# A helical minibinder against a carboxypeptidase regulatory-like domain

An arginine projects from a strand at the site of interest, among polar neighbors and beside a small nonpolar patch. It belongs to our target, a carboxypeptidase regulatory-like domain-containing protein from Planctomycetia. All structures and changes in binding described here are predicted, not measured.

Target sequence: MRINICRLSKSWNLLACGLVLASLTLAGCGGGETGPKMHTVNGTVTFDGTPVEKGRIQFRSIDGGKAYSSEIVEGKYSLEAEAGEVKVEIVASRNIPGKFDNSNPDEEPQPIGEMYIPAKYNTKSELTATIKESGDNSIPFDLKS

Starting binder, 77 residues: MDPEFRRLADELRRLQAEGNKSREAVRRMLELLREMKAIIERTESPRERLEQRSIYNILKLTYERDFLPYHPRLADQ

In silico complex, binder last:
């Protein structure tokens, strides 16, 4: 059932209809007891000074079990994550000019991708970040070859 | 946890450990992920759904990190 109204106070006739609807939805306004608090994390990603046009960024909790991801578009990413320390993994690919996979005759030739972000930023990543419980979580990544 | 979900996750882990980057192998990984997601979506128990989603997310991230970038058009399917 949708929770559209959070009731914070009582009032007179101005809120008569709102009071009825608000009383039905008050259970949905409980903070902090319904699940882990999520925080918006965003930032920029560059490689050798150039924004990563299309890629993916992944956060893995250091204590295990949680993982979050987002596309990188025009050098920017945005995702929701729980606060804490995370390991960061960044990938991006581009088509290799003139290279196609023709192994399936039932398909048109498919482009073959080239991973241009070094393994030290993904499969062998040692990048870490801290997602704060409060305040802004704007976290840039400036990657170098 | 749904036993079929566990079987699919174990198979996906084996494929990822083999490290085969061929289009056929990577497509198979995508198929396994889709089947796992379908099970999550029909799982009624919130606790089981959360458990399965946690496993699914980690395996999906490994797929997207280590395999998908070699075959970018698979993401369109």
């Amino acid at each position: 059932m949708r929770i559209n109204i959070c009731r914070l106070s009582k009032s007179w006739n101005l809120l008569a209809c709102g009071l009825v609807l608000a009383s039905l939805t008050l259970a949905g306004c409980g903070g902090g007891e319904t699940g882990p608090k999520m925080h918006t994390v965003n930032g920029t990603v560059t490689f050798d000074g150039t924004p990563v046009e299309k890629g993916r960024i992944q956060f893995r909790s250091i204590d295990g079990g949680k993982a979050y991801s987002s596309e990188i578009v025009e050098g920017k990413y945005s995702l929701e994550a729980e606060a804490g320390e995370v390991k960061v993994e960044i990938v991006a690919s581009r088509n290799i000019p003139g290279k196609f996979d023709n192994s399936n005759p039932d398909e048109e030739p498919q482009p073959i991708g080239e991973m241009y972000i070094p393994a030290k930023y993904n499969t062998k990543s040692e990048l870490t970040a801290t997602i704060k419980e409060s305040g802004d979580n704007s976290i840039p990544f400036d990657l170098k070859s | 946890m749904d036993p079929e979900f566990r079987r699919l996750a174990d198979e996906l882990r084996r494929l990822q450990a083999e490290g085969n980057k061929s289009r056929e192998a990577v497509r198979r990984m995508l198929e396994l992920l889709r089947e796992m997601k379908a099970i999550i979506e029909r799982t009624e128990s919130p606790r089981e759904r959360l458990e399965q989603r946690s496993i699914y997310n980690i395996l999906k991230l490994t797929y997207e990190r280590d395999f998908l970038p070699y075959h970018p058009r698979l993401a369109d399917q």

That arginine is target Arg56, and the binder's third helix lies across it, while helices 2 and 4 reach the target's loops. Each candidate carries substitutions in the binder, made on the best design so far.

## The central helix and its flanks

The first candidate combines Arg23Tyr and Pro72Phe. In helix 2, Arg23 forms a salt bridge with target Glu107; in helix 4, Pro72 rests on target Gly113. When the pair is modeled, the complex is greatly destabilized. No reliable pose emerges, and either the lost charge or the added bulk could be responsible.

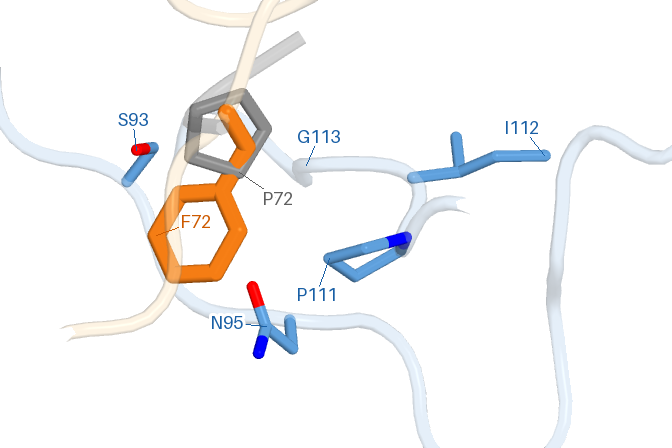
Pro72Phe overlaid on the earlier pose near target Pro111 and Gly113, with the old side chain gray, the new one orange and target residues blue. These views use one predicted model apiece and draw its polar contacts as dashes; a bond that most other predictions lack is treated as absent in the text.

Next come Glu64Asn, Arg65Lys and Tyr70Ile in helix 3. Glu64 pairs with target Arg56, Arg65 with target Glu89, and Tyr70 lies against target Met115. With these substitutions, affinity will probably fall sharply. The binder cannot be placed with confidence, perhaps because both salt bridges are disturbed.

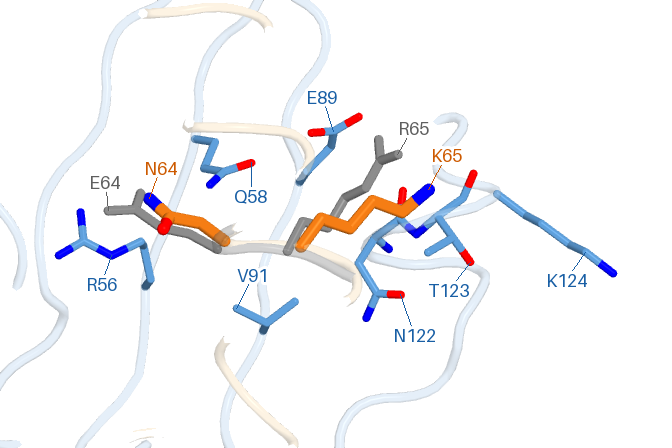
Arg65Lys and Glu64Asn on the earlier pose, with target Arg56 and Glu89.

Glu24Ala and Glu41Arg alter helix 2 residues with no steady target contact, while Arg73Gly removes a side chain resting on target Pro111. Modeling suggests that the binder gains affinity, and all three are kept. Gly73 only grazes target Gln110, and binder Pro72 now reaches target Pro111. Helix 4 may settle more comfortably, though no single substitution can be credited.

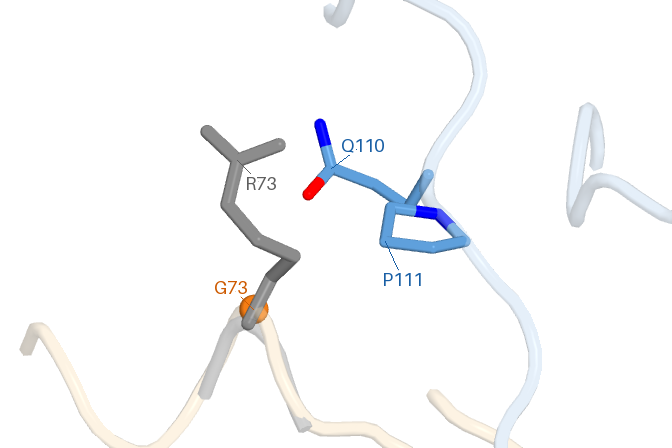
Arg73Gly beside target Gln110 and Pro111.

Arg23Tyr with Arg65Trp replaces the arginines paired with target Glu107 and Glu89. Set against the best design so far, this candidate's predicted binding is far inferior. It has no dependable pose, plausibly because neither aromatic ring can supply the charge.

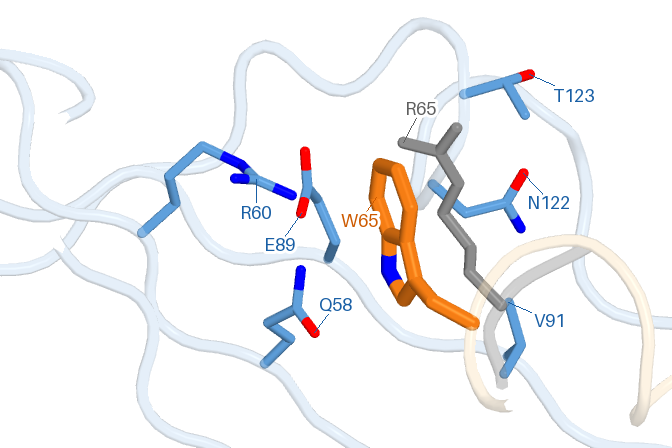
Arg65Trp among target Arg60, Glu89, Asn122 and Thr123.

Tyr70Asp and Pro72Met change the residues lying on target Met115 and on target Pro111 and Gly113, respectively. When they are modeled, the complex is strongly destabilized. The pose is uncertain, but a carboxylate may suit methionine poorly, and losing proline may loosen the backbone.

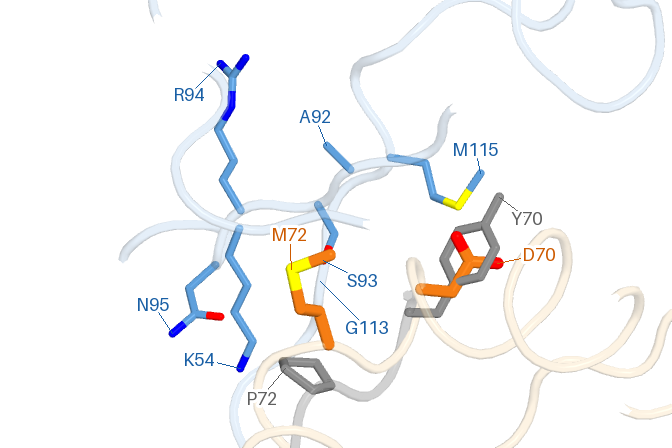
Tyr70Asp and Pro72Met on the earlier pose, near target Gly113 and Met115.

Arg23Ser shortens the side chain touching target Asp101, Glu107 and Gln110, while Arg34Gln changes one without a steady partner. Modeling suggests a gain in affinity, and both are carried forward. Ser23 hydrogen-bonds to target Asp101, so the salt bridge at this position appears dispensable, although either substitution could account for the gain.

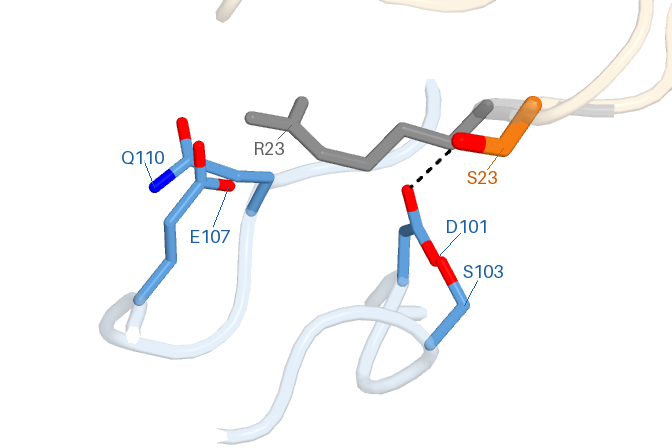
Arg23Ser with target Asp101, Glu107 and Gln110.

## The strands around target Arg56

Leu61Gly and Arg65His come together. Leu61 covers target Gln58, Arg60 and Ala67, and Arg65 touches target Glu89, Asn122 and Thr123. In this event, affinity will probably decrease steeply. No convincing pose remains; glycine likely costs both packing and helix stability, and histidine lacks arginine's reach.

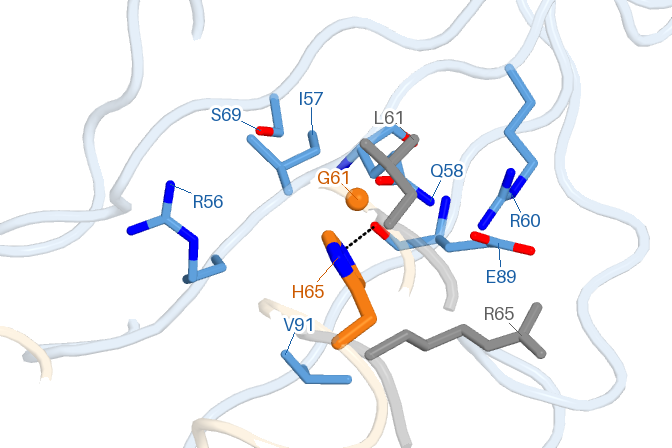
Arg65His and Leu61Gly facing target Gln58, Arg60 and Glu89.

Met29Gln in helix 2 and Lys60Leu in helix 3 replace residues that currently have no steady target contact. Compared with the best design so far, predicted binding is far superior, and both are kept. Leu60 lies against target Arg56 and the pose shifts: binder Pro46 meets target Glu33 through Gly35, while helix 2 loses its bonds to target Asp101 and Glu107, and binder Leu61 its backbone hydrogen bond to target Gln58. Leucine can probably nestle along an arginine that would repel lysine.

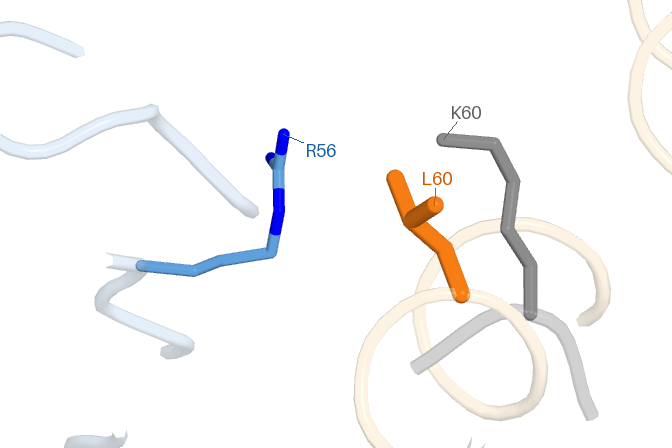
Lys60Leu beside target Arg56.

Arg41Glu and Leu60Lys restore two starting residues; of the pair replaced, only Leu60 steadily touches the target, at Arg56. When they are modeled, the complex is greatly destabilized. Lys60 makes no lasting contact, and the contact changes of the previous shift are reversed. Since binder Gln29 is still present, this points to position 60 as the likely driver.

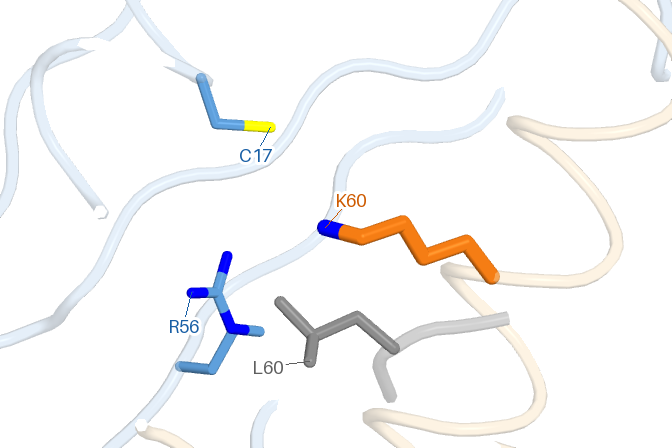
Leu60Lys with target Arg56 and Cys17.

## Along helix 3 and into helix 4

Pro46Ser, Leu60Trp and Pro72Phe span the interface. Pro46 sits on target Glu33 through Gly35, Leu60 on target Arg56, and Pro72 on target Asn95, Pro111 and Ile112. With all three replaced, affinity will probably drop sharply. Without a trustworthy pose, crowding by the large rings cannot be separated from loss of the prolines.

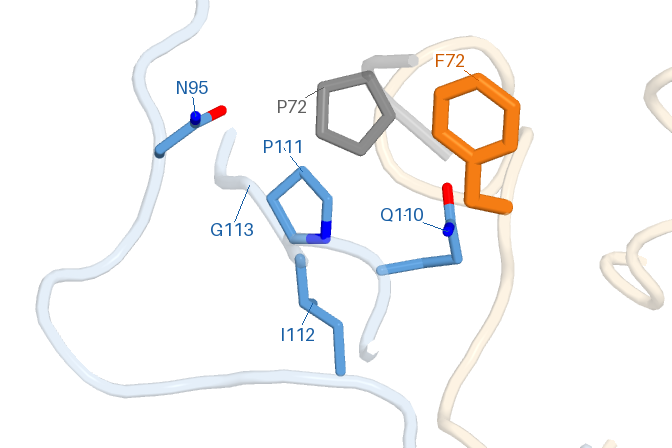
Pro72Phe on the earlier pose, near target Asn95, Pro111 and Ile112.

Leu60Tyr and Glu64Tyr change two partners of target Arg56, and Pro69Leu changes a residue whose backbone hydrogen-bonds to that of target Gly113. Modeling suggests that the binder loses affinity. Both tyrosines still touch target Arg56, but the salt bridge there and the backbone bond are gone. A new ion pair between binder Asp76 and target Lys54 apparently does not compensate.

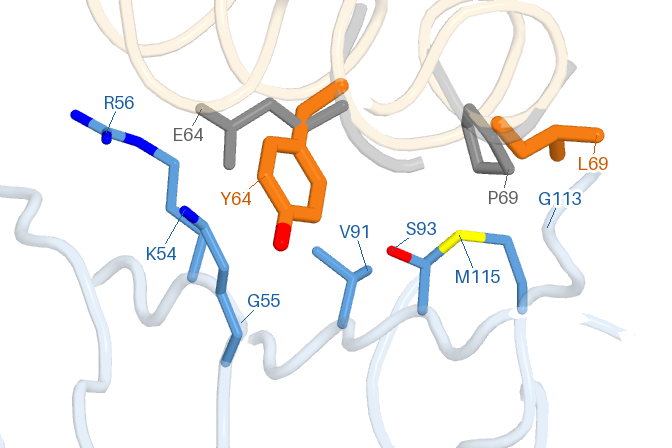
Pro69Leu and Glu64Tyr with target Arg56, Val91, Gly113 and Met115.

Ile58Arg accompanies Leu60Lys. Ile58 lies on target Arg60 and Ala67, and Leu60 on target Arg56. Against the best design so far, computed binding is far inferior. Neither new residue holds a contact, as one might expect of positive charges placed opposite arginines.

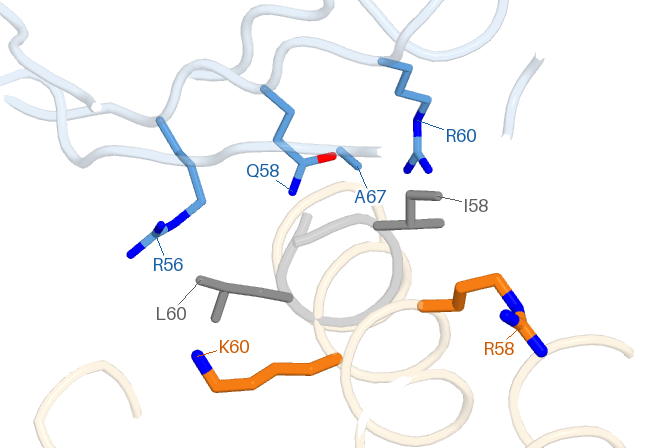
Ile58Arg and Leu60Lys opposite target Arg56, Arg60 and Ala67.

Ile58Leu reshapes that same isoleucine, while Leu61Ala trims a side chain now seated among target Arg56, Gln58, Glu89 and Val91. When both are modeled, the complex is markedly destabilized. The pose shifts, Leu58 moves toward target Gly65 and Lys66, and Ala61 offers only a backbone hydrogen bond to target Gln58. Shape seems to matter as well as hydrophobicity.

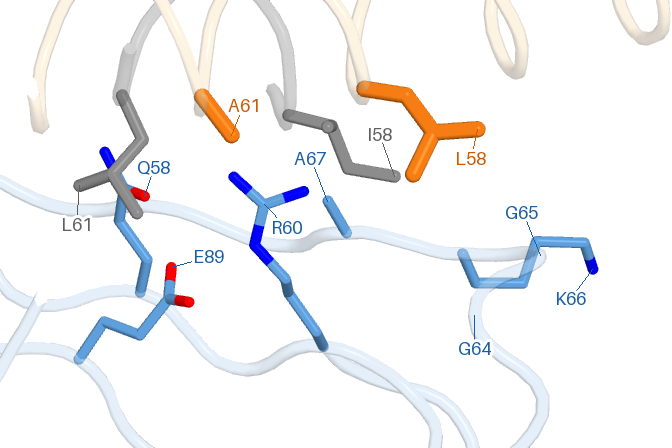
Ile58Leu and Leu61Ala with target Gln58, Lys66 and Ala67.

Leu61Tyr, Glu64Pro and Pro72Glu alter that seated leucine, the salt bridge to target Arg56 and the contact around target Pro111. In this event, affinity will probably decrease greatly. The binder adopts a different pose, with Tyr61 reaching target Gly55 and Glu71 and the other two disengaged. Proline may distort the helix, and tyrosine may not fit leucine's place.

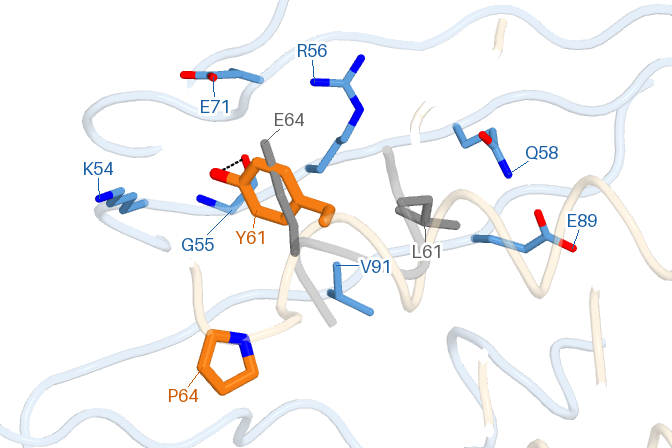
Leu61Tyr and Glu64Pro near target Gly55, Arg56 and Glu71.

Tyr70Ala removes a ring that now only brushes target Pro111 and Ile112, and Gly73Arg restores a side chain where glycine has no steady contact. Modeling suggests that affinity is roughly retained, and the pair is not adopted. Ala70 remains peripheral, while Arg73 pairs with target Glu107, a bridge perhaps too exposed to add much.

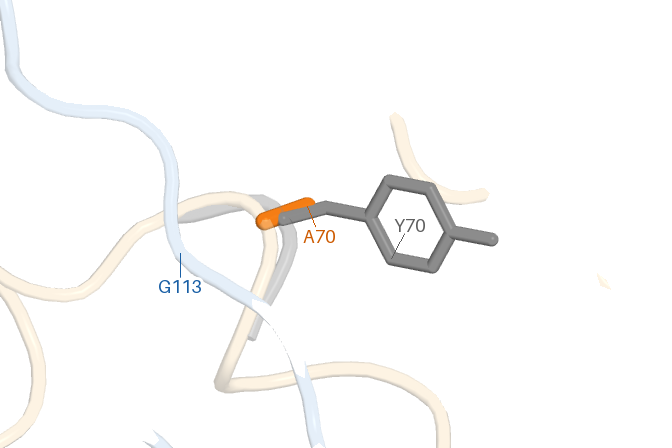
Tyr70Ala beside target Gly113.

Leu50Lys, Leu61Ile and Arg65Asn run along helix 3. Leu50 touches target Pro36, Leu61 the strands around target Gln58, and Arg65 target Val91, Met115, Asn122 and Thr123. Beside the best design so far, predicted binding is far inferior. No clear pose is found; altered branching at 61 or shorter reach at 65 may spoil the fit.

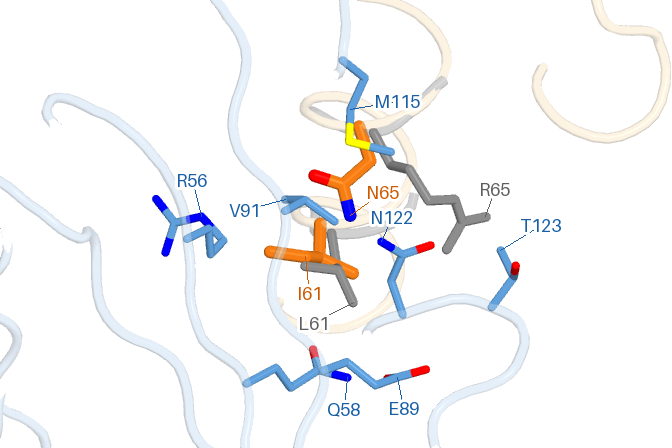
Leu61Ile and Arg65Asn on the earlier pose, with target Gln58, Val91 and Met115.

Arg47Lys changes a residue without a steady partner, and Leu50Asn the one on target Pro36. When they are modeled, the complex is essentially unaffected, and neither is kept. Asn50 only skims target Pro36, and binder Pro46 loses target Thr34 and Gly35, suggesting that this end contributes little.

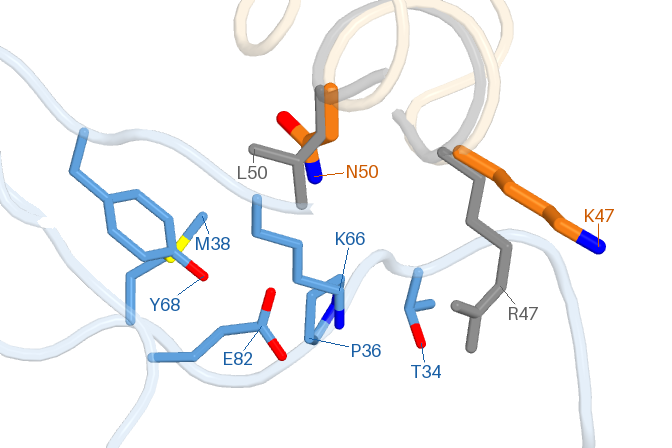
Leu50Asn and Arg47Lys near target Thr34 and Pro36.

Ser54Met replaces a serine hydrogen-bonded to the backbone of target Ala67, and Glu64Gln neutralizes the partner of target Arg56. With both, affinity will probably fall a long way. The pose is different: Met54 has no stable contact, and Gln64 touches target Arg56 and hydrogen-bonds to target Gln58. Losing either the small hydroxyl side chain or the charge could explain it.

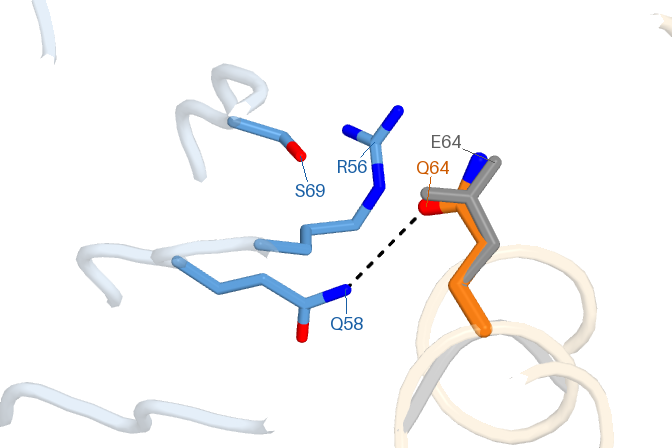
Glu64Gln with target Arg56, Gln58 and Ser69, the old binder overlaid on the new pose.

## The whole interface

The best design overall is the one completed by Met29Gln and Lys60Leu, which also carries Arg23Ser, Glu24Ala, Arg34Gln, Glu41Arg and Arg73Gly. It is predicted to bind far better than the start, with a confidently modeled interface.

Final sequence: MDPEFRRLADELRRLQAEGNKSSAAVRRQLELLQEMKAIIRRTESPRERLEQRSIYNILLLTYERDFLPYHPGLADQ

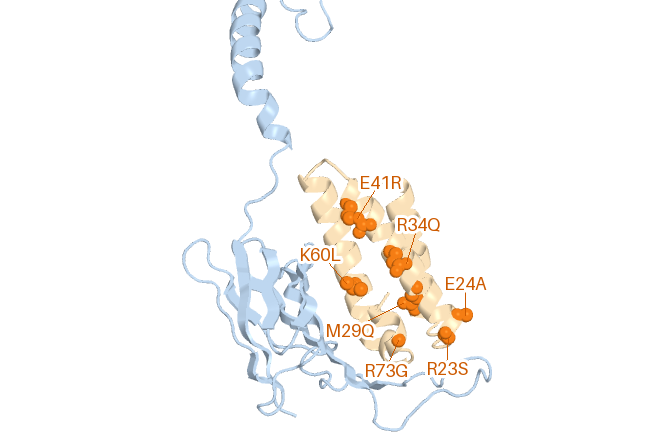
The final complex, with the target pale blue, the binder pale orange and side chains that differ from the start as orange spheres.

The predictions favor an interface carried by helix 3, with target Arg56 met by leucines at binder positions 60 and 61 and a glutamate at 64. Nearby, they favor keeping the binder's small polar Ser54 and branched Ile58 over target Ala67, and its long Arg65 reaching target Asn122 and Thr123. Binder Pro69 and Pro72 fit the stretch around target Pro111 to Met115. Because substitutions always come in groups, these preferences are inferences, best supported at position 60.

Binder positions 47, 50, 70 and 73 look more tolerant in the final pose. The predictions disfavor positive charge at 58 or 60, reshaping Leu61, removing the charge at 64, and replacing Arg65 or Pro72.